# Substitutions in a nanobody designed against a Burkholderia antitoxin domain

The target is an antitoxin Xre/MbcA/ParS-like toxin-binding domain-containing protein from Burkholderia.

Target sequence: MVERVPEVVWNKLVNLVQKMVNESGEPEGFDAKKWLCTWLHEEVPSLGWRKPVTYLDTADGEELVARTLLSMQTGAYR

Starting nanobody, numbered sequentially along the chain: EVQLVESGGGLVQPGGSLRLSCAASGFTLSDYDNAWYRQAPGKGRELVAGIDTGGTPHYADSVKGRFTISRDNAKNTLYLQMNSLRPEDTAVYYCAARQPAYVGYTDRSSYWGQGTLVTVSS

All structures, and all judgments of whether binding rises, falls or holds, are computed rather than measured.

## CDR2 and the base of CDR3

Once I51V is introduced, the nanobody is predicted to bind about as tightly as before. Isoleucine and valine at this CDR2 position both only graze target W49, so the missing methyl group apparently matters little. Binder V103 loses contact with target T74, and the starting design remains the current lead.

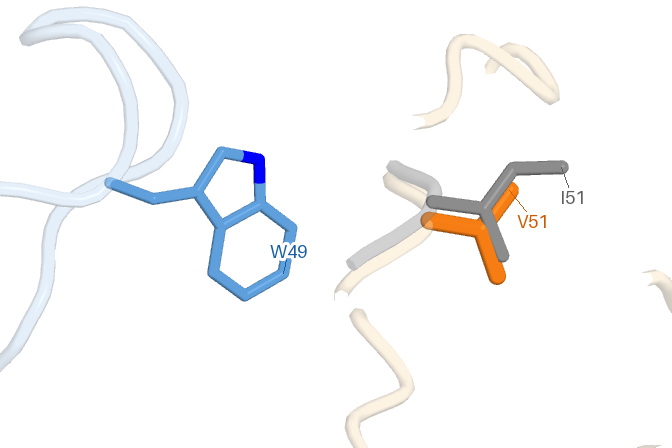
I51V near target W49, with the old side chain gray, the new one orange and the target in blue. These views use one predicted model apiece and draw its polar contacts as dashes; the description keeps to bonds found in a majority of the models.

The Q99E variant's predicted affinity increases. Neither side chain holds a steady target contact from this CDR3 position. Elsewhere, binder Y37 gains packing against target E43, while binder Y102 and V103 lose contacts in the target's Q73–T74 segment. These changes do not clearly explain the gain. Q99E is carried forward.

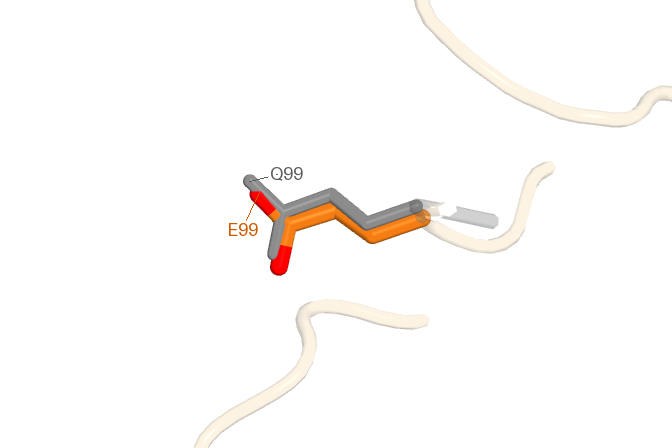
Q99E, with no target residue close enough to be drawn.

## The binding loops around target W35 and W49

With Y105F, affinity is expected to decrease. Binder Y105 hydrogen-bonds through its backbone to target W35. Phenylalanine, which lacks the hydroxyl, instead settles into a hydrophobic patch of target V17, M20, V21, F30, W35, L69 and M72. The pose shifts, binder V103 leaves target V17 and M20, and binder H58 loses its hydrogen bond to the target G48 backbone. The new packing seems not to repay what it displaces.

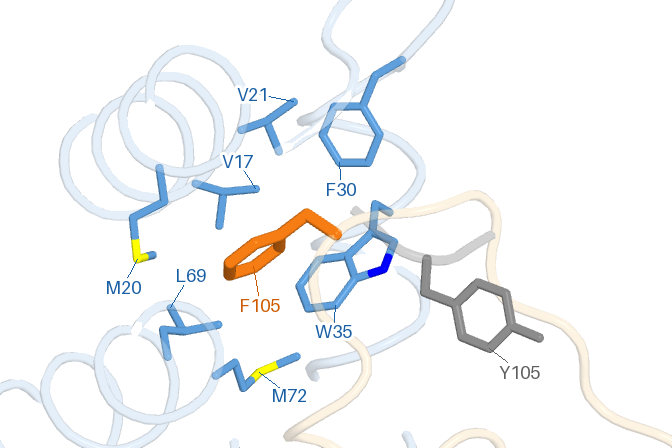
Y105F with target V17, M20, V21, F30, W35, L69 and M72.

Checked in silico, G50V with T106I looks like a large downgrade. In the current lead, binder G50 brushes target W49 and binder T106 rests against target F30. The candidate cannot be placed reliably on the target, so its contacts are unknown. Valine may crowd W49, but either substitution could be responsible.

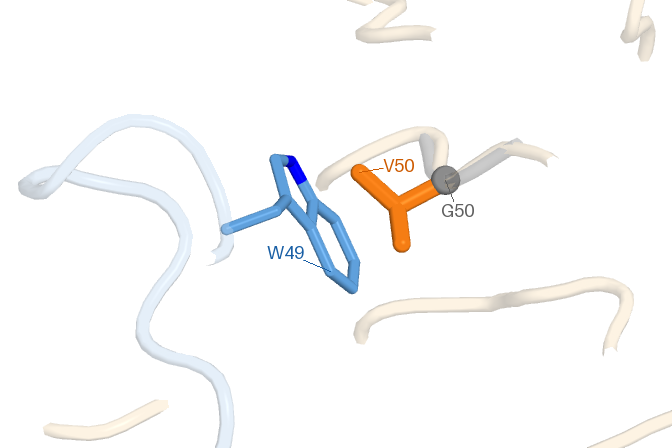
G50V near target W49, with the variant laid onto the earlier design's pose.

Once T106P is introduced, the nanobody becomes a weaker binder in the model. Proline preserves the contact with target F30, but neighboring binder Y105 loses its backbone hydrogen bond to target W35. Proline restricts backbone geometry, which may disfavor the loop shape that this bond requires.

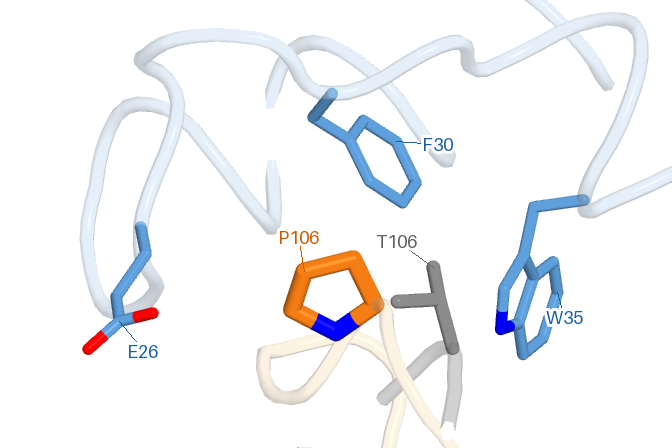
T106P with target E26, F30 and W35.

The Y102L variant's computed affinity is roughly maintained. Tyrosine only skims target W35 and M72, whereas leucine packs against both, reaches target V17, M20, V21 and F30, and forms a backbone hydrogen bond with M72. As the pose shifts, binder V103 gains a backbone bond to target E26 but leaves V17 and M20, and binder H58 loses its bond to target G48. Gains and losses appear to cancel, and the substitution is not kept.

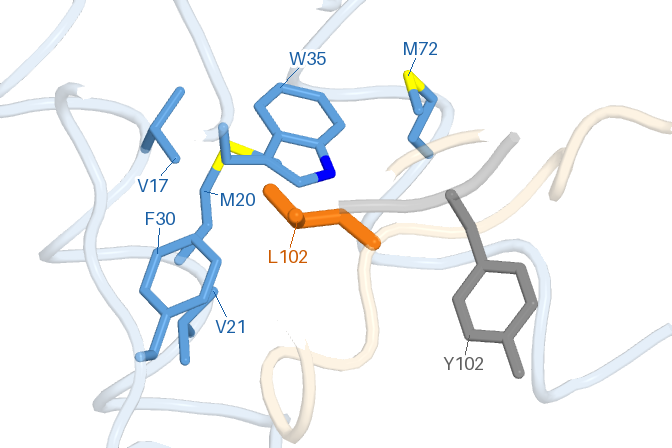
Y102L with target V17, M20, V21, F30, W35 and M72.

With D33S and G50D together, affinity is expected to fall sharply. Beforehand, binder D33 in CDR1 lies against target P45 and binder G50 just reaches target W49. Afterward, no dependable binding arrangement emerges. Both candidates that replace G50 fare very poorly, suggesting little room for a side chain, although neither isolates that position.

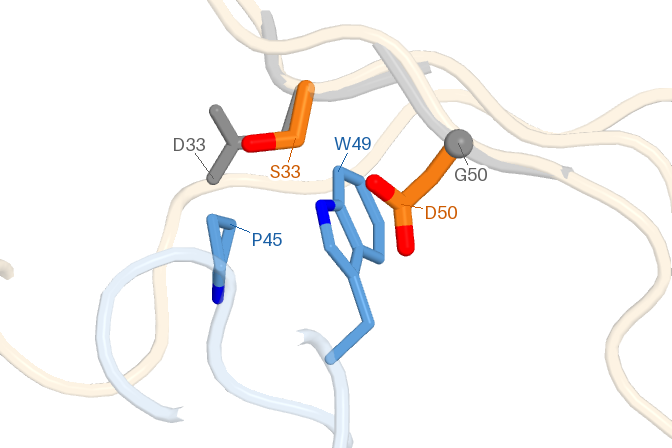
D33S and G50D near target P45 and W49, with the variant laid onto the earlier design's pose.

In silico, Y102V with G104L looks like a downgrade. Valine packs against target M20, W35 and M72, where tyrosine makes at most light contact. Leucine finds no steady partner, whereas binder G104 grazes target V21, F30 and W35. The pose shifts and binder V103 loses target V17 and W35, a plausible cost that cannot be assigned to either substitution alone.

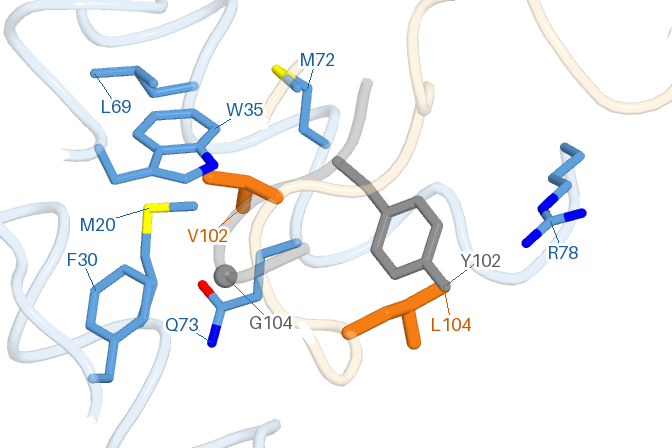
Y102V and G104L with target M20, F30, W35, L69, M72, Q73 and R78.

Once A101Y is introduced, predicted binding weakens. Alanine sits at the edge of target W39 and M72, while tyrosine packs against target W39 and E42 and hydrogen-bonds to E42. Binder V103 also gains backbone bonds to target Q73 and G75. However, V103 loses target V17 and binder T106 loses target F30. With so much gained, the contacts do not readily explain the decline.

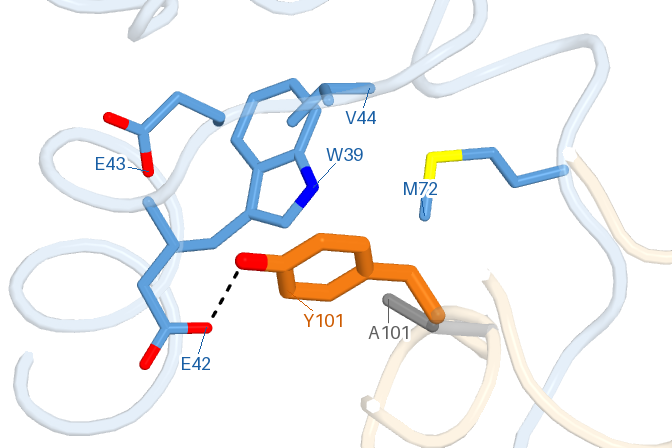
A101Y with target W39, E42, E43, V44 and M72.

The Y105L variant's modelled affinity decreases. Leucine keeps the backbone bond to target W35 and adds packing against target M20, V21, F30 and W35. As with phenylalanine, the pose shifts, separating binder V103 from target V17 and M20 and breaking the bond from binder H58 to target G48. This shared rearrangement accounts for both results better than loss of the W35 bond does.

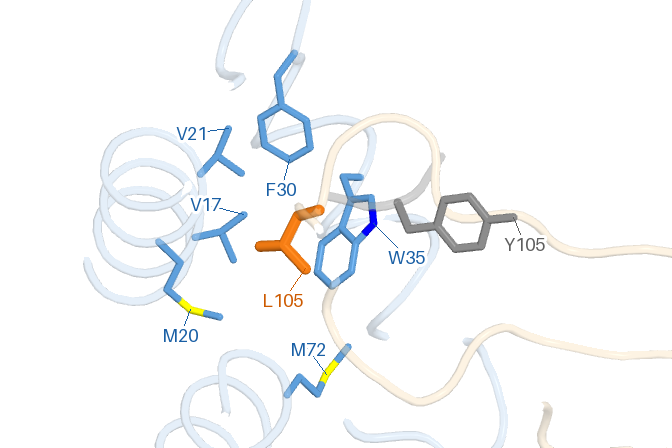
Y105L with target V17, M20, V21, F30, W35 and M72.

With G104W, affinity is expected to drop. In place of glycine's glancing contacts, tryptophan lies against target M20, V21, W35 and M72 and bonds through its backbone to W35. The pose again shifts, with the same losses at binder V103 and H58. The large ring appears to compete for a surface that V103 already occupies.

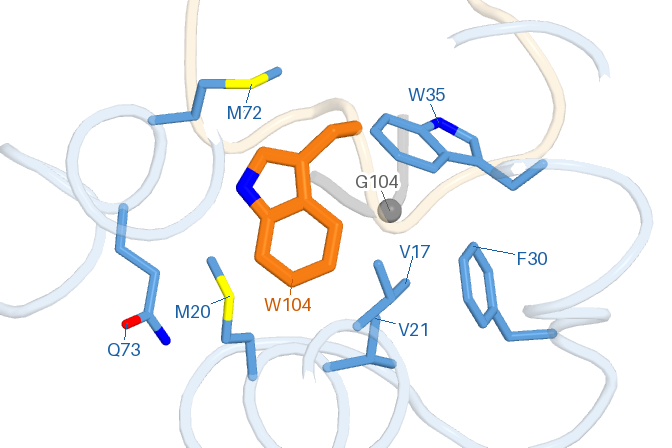
G104W with target V17, M20, V21, F30, W35, M72 and Q73.

## Target loops Q73–G75 and P45–R50

Checked in silico, Y102I looks like an upgrade. Tyrosine's marginal contacts give way to packing against target Q73 and T74 and a backbone hydrogen bond to target W35. Binder V103 loses target V17 but gains T74 packing and backbone bonds with target Q73 and G75. Unlike its isomer leucine, isoleucine preserves the pose, suggesting that shape matters here beyond hydrophobicity. Y102I joins Q99E in the current lead.

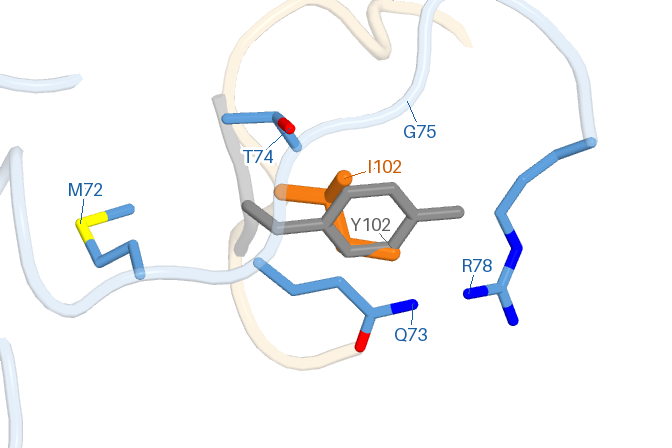
Y102I with target M72, Q73, T74, G75 and R78.

Once D52S and V103P are introduced, the nanobody is predicted to bind more weakly. Binder D52 rests against target P45, which serine only grazes. Proline retains valine's packing against target M20, W35 and M72, but loses target T74 and the backbone bonds to Q73 and G75. Its lack of an amide hydrogen could contribute, though the two substitutions are not tested separately.

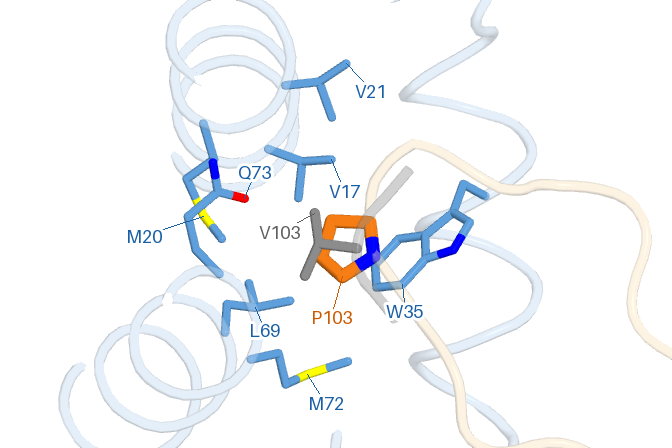
V103P with target V17, M20, V21, W35, L69, M72 and Q73.

The computed affinity of the candidate carrying H58L and R108K decreases. Leucine keeps histidine's contact with target W49 and adds target G48, while lysine keeps arginine's salt bridge to target E42. The contacts reveal neither the cause nor the substitution responsible.

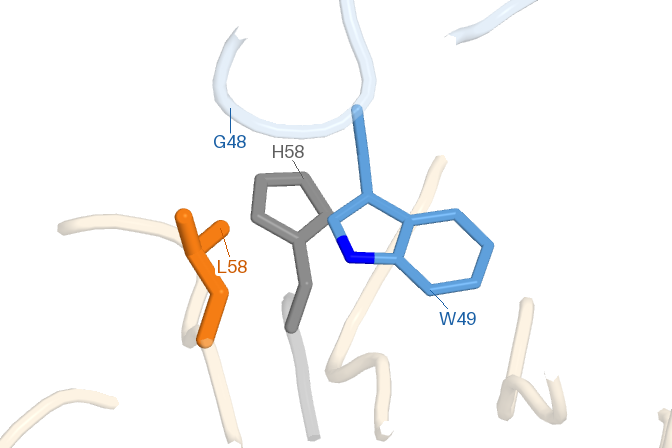
H58L with target G48 and W49.

With G104A, affinity is expected to decline. Alanine, like glycine, makes only faint contacts, yet the pose shifts. Binder I102 moves from target Q73 and T74 onto M20, W35 and M72, losing its backbone bond to W35. Every candidate that replaces binder G104 shifts the pose and fares worse, so the loop probably depends on glycine's small size or backbone freedom.

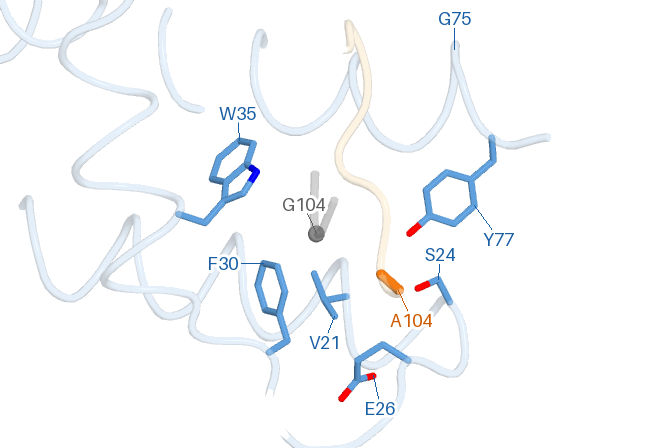
G104A with target V21, S24, E26, F30, W35, G75 and Y77.

In silico, D33N with H58G looks like an upgrade. Binder position 33 loses its charge and trades target P45 for W49, while glycine at 58 gives up most of histidine's contact with W49. Binder framework residue D61 gains a salt bridge to target R50, and binder T106 gains packing against target W35. Removing histidine may let the framework approach, but neither substitution can be credited alone. Both are carried forward.

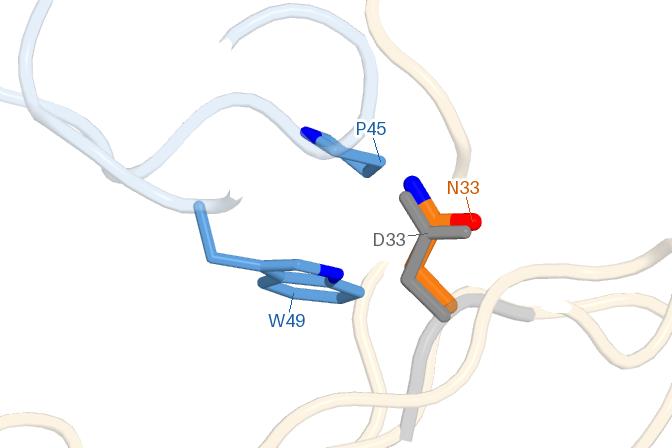
D33N with target P45 and W49.

## The whole interface

The best design combines D33N, H58G, Q99E and Y102I. It is predicted to bind far better than the starting nanobody, with moderate confidence in the modelled interface.

Final sequence: EVQLVESGGGLVQPGGSLRLSCAASGFTLSDYNNAWYRQAPGKGRELVAGIDTGGTPGYADSVKGRFTISRDNAKNTLYLQMNSLRPEDTAVYYCAAREPAIVGYTDRSSYWGQGTLVTVSS

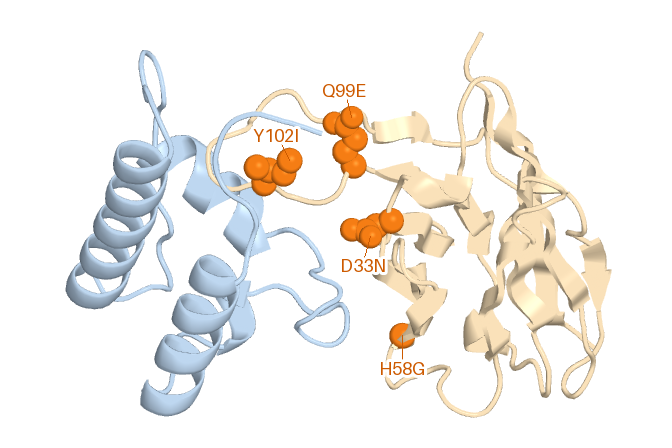
The final complex, with the target pale blue, the binder pale orange and side chains that differ from the start as orange spheres.

The predictions favor a CDR3 that covers the target's hydrophobic patch while pairing with the adjacent backbone. Binder V103 does both, packing against target M20, W35, M72 and T74 and bonding to Q73 and G75. Around it, the preferred binder residues are a small alanine at 101, isoleucine at 102, glycine at 104, tyrosine at 105 and threonine at 106. The backbones of I102 and Y105 bond to target W35, and Y105 also engages target R78.

Complementary charges surround this core in the final model: binder R98 and R108 pair with target E42, binder E99 with target R78, and binder D61 with target R50. Binder Y37 hydrogen-bonds to target E43, binder D52 meets target P45, and binder L47 and N33 lie against target W49. Asparagine at 33 is favored in combination with glycine at 58.

The predictions disfavor side chains at binder position 104, phenylalanine or leucine at 105, tyrosine at 101 and proline at 106. Paired substitutions also cast doubt on proline at 103 and on replacing G50. Extra hydrophobic contact brings no predicted gain in these candidates when it shifts the pose and displaces V103.